# An antibody Fv against bacterial ribosomal protein L33

A phenylalanine, set on a strand between a lysine and an isoleucine, was the most distinctive residue of this site on bacterial 50S ribosomal protein L33. The binder was an antibody Fv, and each design was made from the best one so far, called the template. All structures and binding effects described here came from computation, not experiment.

Target sequence: MIEFYDVKSRSKVKVPEANIVKKKTTRKTKSGATQTRYQFVAEYNGMKLFKFINEETFNKATDIKEGK

Starting Fv: VH: EVQLVESGGGLVQPGGSLRLSCAASGFTFSKFFMNWVRQAPGKGLEWVGEILNKNYDYTTHYAESVKGRFTISRDDSKNSLYLQMNSLKTEDTAVYYCARLENPFLLTNWDDEEESPWGQGTTVTVSS VL: DIVMTQTPLSLSVTPGQPASISCKSSQSVLLDEGNTFLNWVLQKPGQSPQRLIYEASGRDSGVPDRFSGSGSGTDFTLKISRVEAEDVGVYYCMQQFRLYTFGQGTKLEIK

A model of the two together, with the target as the first chain:
């Protein structure tokens, strides 16, 4: 179970890992620097919920499917 | 360029009604939550309410001071946000802004994460 | 209800000098590491508000790097390393963890 924020109810909720994918996104900033962001994305009550994670957490989550 | 343009402000008597509009351009309006924020003359900013996107069933939330009197709606096909204000009080006198107050979880881990546009505001005066 | 308390409420600064604004929330606005529901907004004289800082420390597009945000949990700080004339206005912190609440504002002036 991983904790997310449900924006609809404005409360914390817990989502099973089976309903979560992990995501890596790379962007260039205005200054030209490369930014990398990691997320968990959950399916919860017909909604998608998002949460930023660090690289260590992304890499350790080997049993969570990588999505895009 | 990203733009938000409010309209519909004016002078209205206590107990009256008024409908504000906000026209959005330069971004994919349907992806974002939208907000109304107001500022009474000489005062600070006060959040009025929000409407979420389709992913969250267009759910609305309101400040306690306006709950039951104000209704927020949106039309994604017209890139438009609305505020219906009923049972107006003198304390509702303010400049009303529409704004994209980014939610951290929709923050814009997308290309828009570094923007939070506000309109120029429209003035509502509730006075006898 | 999450109350946001700013200090000071006004600030008069010589150009080129640093400025620091504190914001304290009555409850934590942190979900977990890297997910902080705190923004800083500037309203320049005669203008609409504009966001400067998101997630306590992220700068919005076009915001100079002399602006920096820090803090977590309940205590947050906005720093301007070298105040310039265009920095005058009212600075608000805003939480978005439980609905939305603005601080009272801090008016920055040039002396």
């Amino acid at each position: 179970m991983i904790e997310f924020y449900d924006v609809k109810s404005r409360s914390k909720v817990k989502v099973p890992e089976a309903n979560i994918v992990k995501k890596k996104t790379t962007r260039k900033t205005k200054s030209g620097a490369t930014q990398t962001r990691y997320q968990f994305v959950a399916e919860y009550n017909g909604m998608k919920l998002f949460k930023f994670i660090n690289e260590e957490t992304f890499n350790k989550a080997t049993d969570i499917k990588e999505g895009k | 360029e990203v733009q938000l343009v409010e309209s519909g402000g004016g002078l209205v008597q206590p107990g009256g009604s008024l409908r504000l509009s906000c026209a959005a351009s330069g971004f994919t309006f349907s992806k974002f939550f939208m907000n109304w924020v107001r500022q009474a003359p000489g005062k600070g900013l006060e959040w009025v309410g929000e409407i979420l996107n389709k992913n969250y069933d267009y759910t609305t939330h309101y400040a306690e001071s306006v709950k039951g009197r104000f209704t927020i709606s949106r039309d994604d096909s017209k890139n438009s946000l609305y505020l219906q204000m009923n049972s107006l009080k003198t304390e509702d006198t303010a400049v009303y802004y529409c704004a994209r107050l980014e939610n951290p979880f929709l923050l814009t881990n997308w290309d828009d994460e570094e923007e939070s546009p506000w309109g120029q505001g429209t003035t509502v005066t509730v006075s006898s | 209800d999450i109350v946001m308390t700013q200090t000071p409420l006004s600030l008069s600064v010589t150009p080129g000098q640093p400025a620091s604004i504190s914001c304290k929330s009555s409850q934590s606005v942190l979900l977990d590491e890297g997910n902080t529901f705190l923004n800083w907004v500037l309203q320049k004289p005669g203008q609409s508000p504009q966001r400067l800082i998101y997630e306590a420390s992220g700068r919005d597009s076009g915001v100079p790097d002399r602006f920096s945000g820090s803090g977590s949990g309940t205590d947050f700080t906005l720093k301007i390393s070298r105040v310039e004339a265009e920095d005058v206005g009212v600075y608000y912190c805003m939480q978005q963890f439980r609905l939305y609440t603005f601080g009272q504002g801090t008016k920055l002036e040039i002396k």

The prefixes H: and L: mark the binder's heavy and light chains, while target residues, such as that phenylalanine, Phe52, carry no prefix. Numbering is sequential along each chain.

## L:Gly34 to Asn

Changing L:Gly34 to Asn in CDR-L1 was computed to be favorable. The glycine had no lasting partner, whereas asparagine lay against Phe52 and Ile53, and nearby L:Leu31 and L:Asn35 both reached Lys51. The added side chain probably filled unused space. This design became the template.

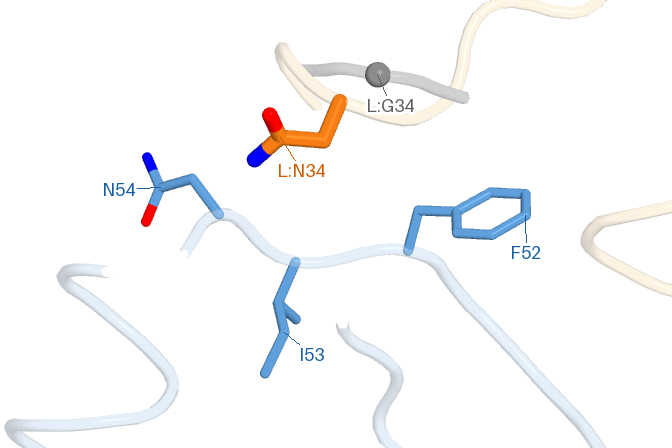
L:Gly34 to Asn beside Phe52, Ile53 and Asn54, with the old residue gray, the new one orange and the target's residues blue. Dashes in these pictures mark polar contacts in a single prediction; the text follows the consensus of the predictions, so the two can differ.

## H:Glu113 to Ile

Predicted affinity was about the same after changing H:Glu113 to Ile in CDR-H3. A salt bridge with Arg27 gave way to nonpolar contact with Phe52, apparently an even trade. The template kept its glutamate.

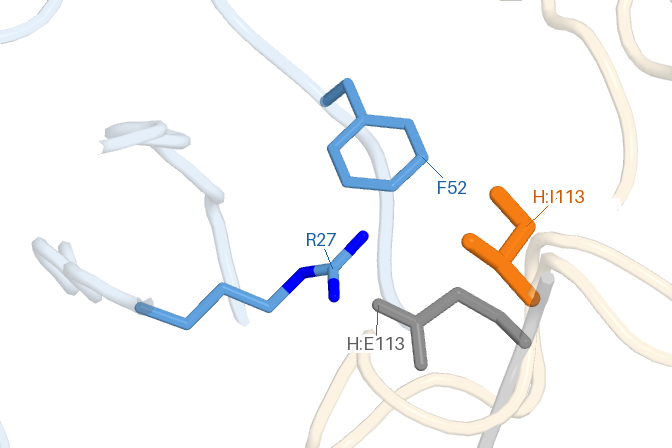
H:Glu113 to Ile, with Arg27 and Phe52.

## H:Phe105 to Trp

The CDR-H3 substitution H:Phe105 to Trp was computed to be neutral and was not kept. Either ring rested against Phe52, so the larger one seemed to offer nothing extra. Elsewhere, the backbone of L:Gln96 lost its hydrogen bond to Arg10.

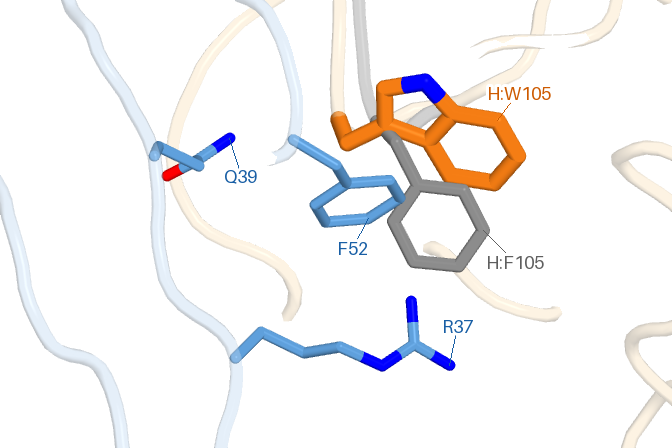
H:Phe105 to Trp, with Arg37, Gln39 and Phe52.

## L:Leu99 to Ala

Shortening L:Leu99 to Ala in CDR-L3 gave higher predicted affinity. The leucine's contact with Arg10 vanished, as did the L:Gln96 hydrogen bond to that residue, while the backbone of L:Leu30 gained one to Lys12. A smaller side chain may have let the light-chain loops settle differently, though the contacts alone did not explain the gain. The alanine was carried forward.

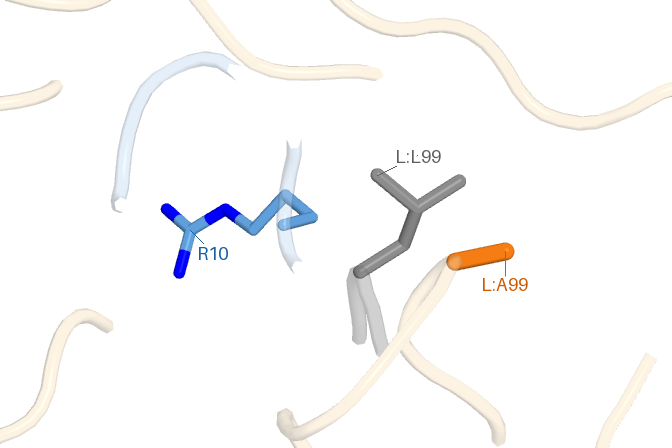
L:Leu99 to Ala, with Arg10.

## H:Phe33 to Leu

In CDR-H1, H:Phe33 to Leu made little difference to predicted affinity. The ring had leaned on Val7, whereas leucine only grazed Val7 and Arg10. New hydrogen bonds, from H:Asn55 to the Lys48 backbone and from the H:Asp112 backbone to Arg27, may have compensated. The template was retained.

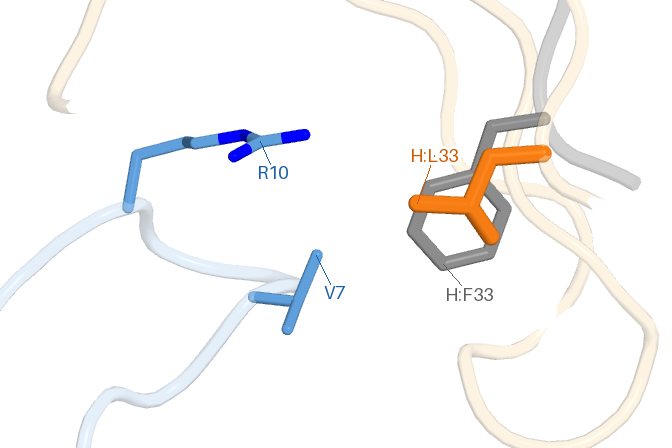
H:Phe33 to Leu, with Val7 and Arg10.

## L:Tyr100 to Pro

Predicted affinity also held steady with L:Tyr100 to Pro in CDR-L3. Proline still touched Arg10 but lacked the tyrosine's hydrogen bond to it. That bond was perhaps dispensable, or offset by new ones from H:Asn55 to Lys48 and from L:Gln96 to Tyr5. The proline was not adopted.

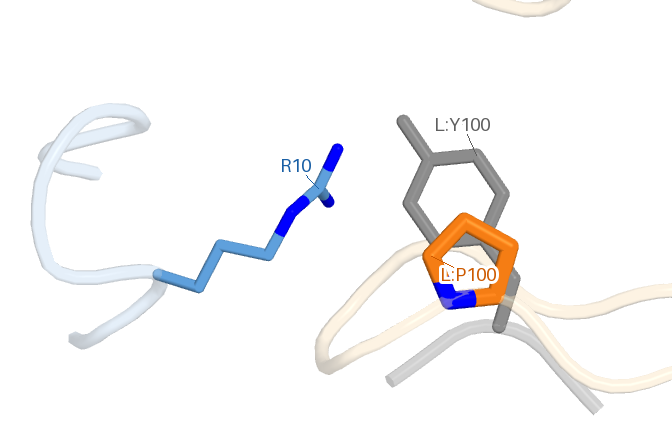
L:Tyr100 to Pro, with Arg10.

## L:Asp32 to Gln

The CDR-L1 substitution L:Asp32 to Gln was computed to be unfavorable. Aspartate had formed a salt bridge with Lys51; glutamine hydrogen-bonded to that lysine and touched Glu3, while L:Asn35 no longer nestled against Lys51 and Phe52. A neutral amide seemed a poor replacement for a charge that anchored the loop, and the aspartate stayed.

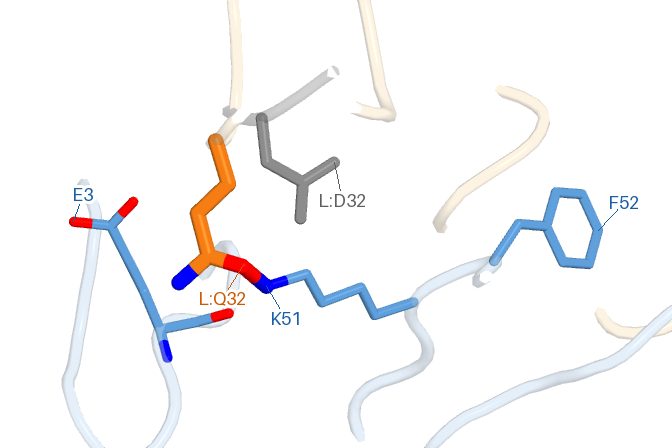
L:Asp32 to Gln, with Glu3, Lys51 and Phe52.

## H:Leu107 to His, H:Asp111 to Tyr and L:Leu31 to Gln

This design combined H:Leu107 to His and H:Asp111 to Tyr in CDR-H3 with L:Leu31 to Gln in CDR-L1, and its predicted affinity was lower. L:Leu31 had sat among Glu3, Phe4, Lys12 and Lys51, but glutamine met only Tyr5. H:His107 brushed Phe50 where leucine had brushed Gln39, and H:Tyr111 made firmer contact with Arg27 than aspartate had. Losing the nonpolar fit of L:Leu31 was a plausible cause, although no substitution was tested alone. None was kept.

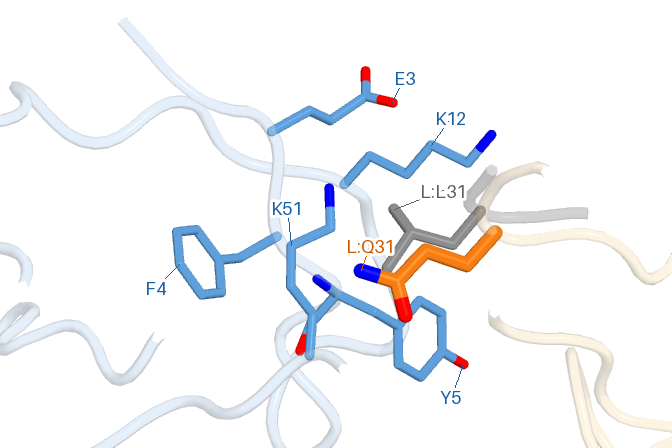
L:Leu31 to Gln, with Glu3, Phe4, Tyr5, Lys12 and Lys51.

## H:Asn53 to Ser, H:Asn103 to Tyr and H:Glu113 to Arg

Together, H:Asn53 to Ser in CDR-H2 and H:Asn103 to Tyr and H:Glu113 to Arg in CDR-H3 were computed to be favorable. Neither asparagine had a stable partner, nor did the serine, but H:Tyr103 lay across Tyr5 and Val7. The glutamate, paired with Arg37 in this template, gave way to an arginine resting on Phe52.

H:Pro104 also reached Phe52, and H:Phe105 gained contact with Phe50 and a backbone hydrogen bond to Gln39. Arg10 lost its links to H:Glu50 and L:Tyr100. Broader coverage of nonpolar surface probably outweighed those losses, though no single substitution could be credited. All three entered the template.

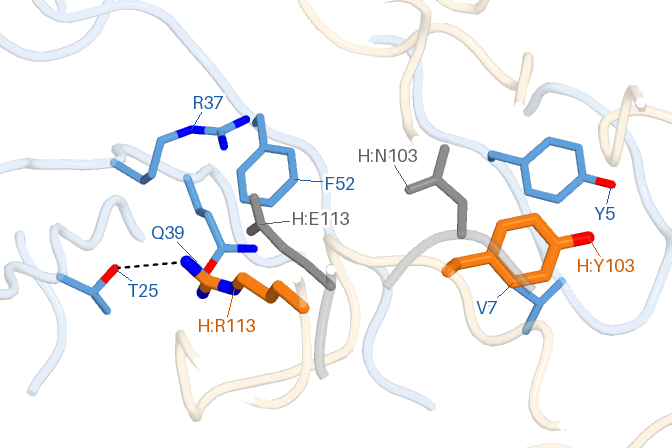
H:Glu113 to Arg and H:Asn103 to Tyr, with Tyr5, Val7, Arg37, Gln39 and Phe52.

## L:Arg98 to Lys

Changing L:Arg98 to Lys in CDR-L3 left predicted affinity essentially unchanged. Arginine had skimmed Tyr5 and Arg10, whereas lysine hydrogen-bonded to the Arg10 backbone. H:Glu50, H:Tyr103 and L:Tyr100 also engaged Arg10, suggesting that extra contacts there were worth little. The template kept its arginine.

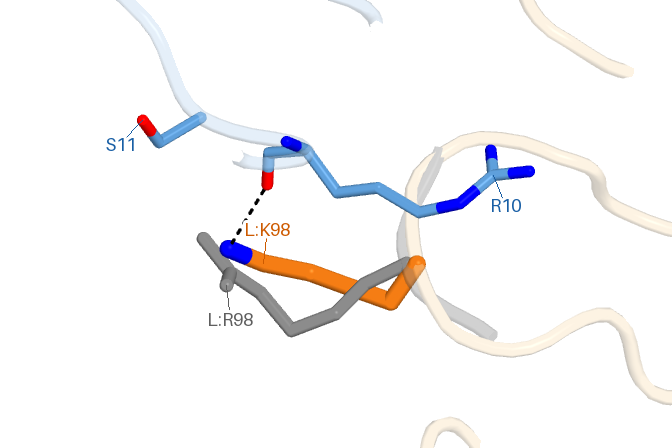
L:Arg98 to Lys, with Arg10 and Ser11.

## H:Tyr103 to Asp

Predicted affinity was lower with H:Tyr103 to Asp. The aspartate formed a salt bridge with Arg10 but abandoned Tyr5 and Val7. H:Pro104 left Phe52, and H:Phe105 lost its hydrogen bond to Gln39. Further salt bridges, H:Glu50 with Arg10 and H:Asp111 with Arg27, did not make up the difference. The tyrosine, which was retained, appeared both to cover a nonpolar patch and to position the adjoining part of CDR-H3.

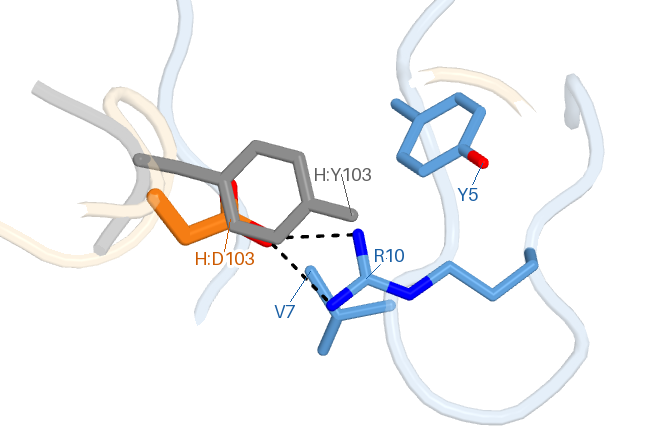
H:Tyr103 to Asp, with Tyr5, Val7 and Arg10.

## H:Phe33 to Arg, L:Phe37 to Ile and L:Arg98 to Phe

The combination of H:Phe33 to Arg, L:Phe37 to Ile and L:Arg98 to Phe was computed to be unfavorable. H:Arg33 scarcely reached Val7, and L:Ile37, in CDR-L1, lost the contact with Tyr5. L:Phe98 sat more firmly against Arg10, while H:Leu52 and H:Tyr56 slipped off Lys8. Removing two rings from the Tyr5 and Val7 patch may have been responsible, but the effects could not be separated. The design was set aside.

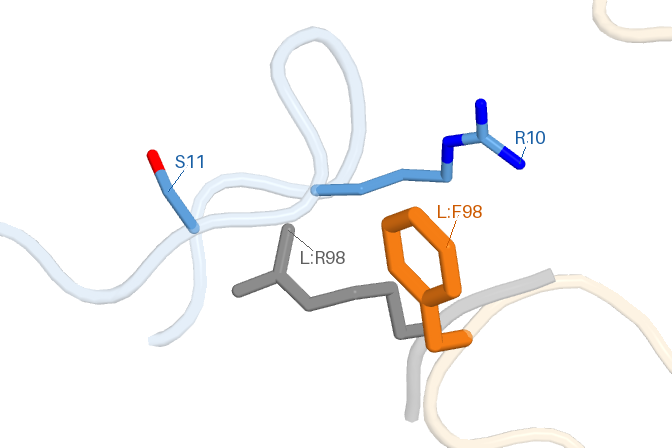
L:Arg98 to Phe, with Arg10 and Ser11.

## H:Asn109 to Asp

In CDR-H3, H:Asn109 to Asp was computed to be neutral. Neither side chain engaged the target consistently, and a new salt bridge between H:Asp111 and Arg27 brought no evident benefit. The template stood.

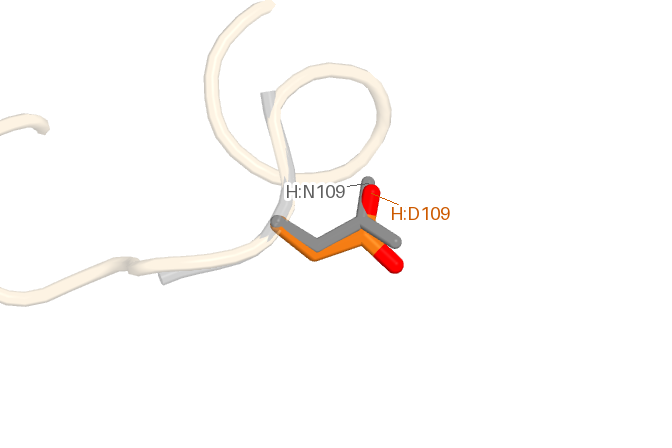
H:Asn109 to Asp, with no target residue near enough to be drawn.

## H:Phe33 to Asn, H:Asp111 to Trp and L:Phe37 to Lys

With H:Phe33 to Asn, H:Asp111 to Trp and L:Phe37 to Lys, predicted affinity was far lower. The polar replacements for the two phenylalanines let go of Val7 and Tyr5. Tryptophan spread over Thr25, Thr26 and Arg27, where aspartate had merely grazed Arg27, but H:Trp110 lost contact with Arg27, H:Leu106 left Phe50, and H:Phe105 lost its bond to Gln39. Both the missing rings and a rearranged CDR-H3 could have contributed. None of the three was carried forward.

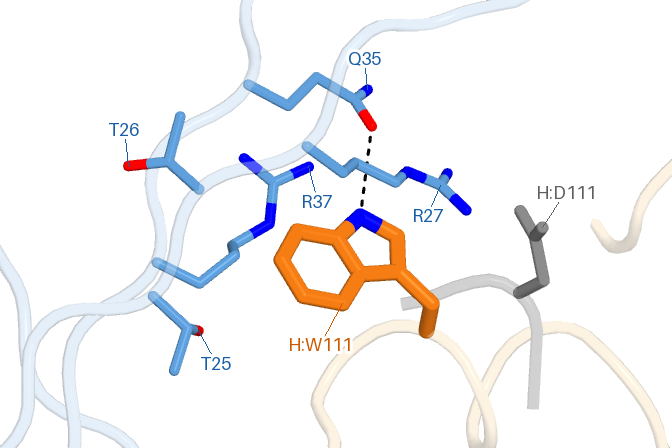
H:Asp111 to Trp, with Thr25, Thr26, Arg27, Gln35 and Arg37, and the old binder superimposed on the new pose.

## H:Glu102 to Pro

The CDR-H3 substitution H:Glu102 to Pro had no appreciable effect on predicted affinity. Neither residue held a target contact, although neighboring H:Tyr103 lost touch with Val7. The glutamate remained.

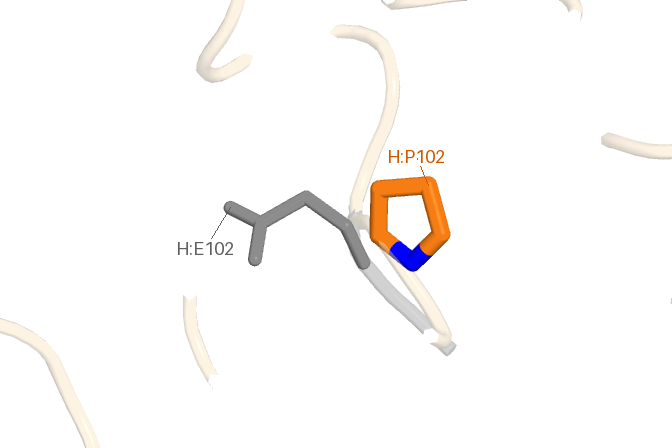
H:Glu102 to Pro, with no target residue close enough to show.

## The resulting design

The best design carried L:Gly34 to Asn, L:Leu99 to Ala, H:Asn53 to Ser, H:Asn103 to Tyr and H:Glu113 to Arg. Its predicted affinity was far higher than that of the starting Fv, and its interface was modelled with confidence.

Final Fv: VH: EVQLVESGGGLVQPGGSLRLSCAASGFTFSKFFMNWVRQAPGKGLEWVGEILSKNYDYTTHYAESVKGRFTISRDDSKNSLYLQMNSLKTEDTAVYYCARLEYPFLLTNWDDREESPWGQGTTVTVSS VL: DIVMTQTPLSLSVTPGQPASISCKSSQSVLLDENNTFLNWVLQKPGQSPQRLIYEASGRDSGVPDRFSGSGSGTDFTLKISRVEAEDVGVYYCMQQFRAYTFGQGTKLEIK

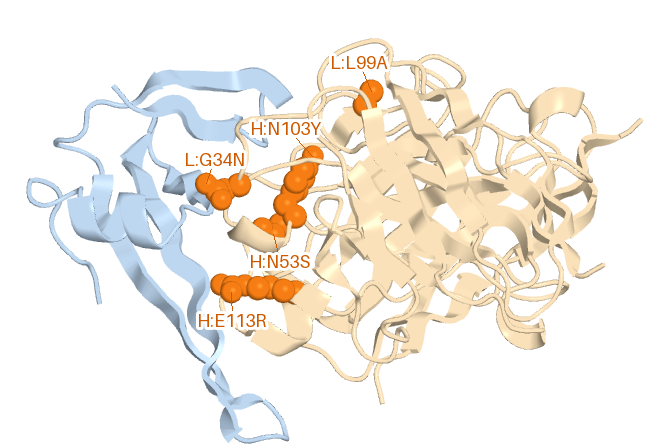
The whole final complex, with the target pale blue, the binder pale orange and the side chains that differ from the start as orange spheres.

## What this target wanted from a binder

The predictions favored aromatic side chains over Tyr5 and Val7, supplied by H:Tyr103, H:Phe33 and L:Phe37. The evidence was most direct for H:Tyr103, while H:Phe33 tolerated leucine. They also favored surrounding Phe52 and Phe50, here with L:Asn34, L:Asn35, H:Pro104, H:Phe105 and H:Arg113, so even polar side chains could serve as packing partners. At Lys51 they preferred the negative charge of L:Asp32, probably helped by nonpolar L:Leu31, and in CDR-L3 the small L:Ala99 was preferred to leucine.

The predictions argued against neutralizing L:Asp32 or exchanging H:Tyr103 for an acid. Less certainly, since these came in combinations, they argued against making L:Leu31 polar or removing the rings of H:Phe33 and L:Phe37 together. Added bonds to Arg10 or Arg27 brought no clear predicted gain and did not repay the loss of nonpolar contact.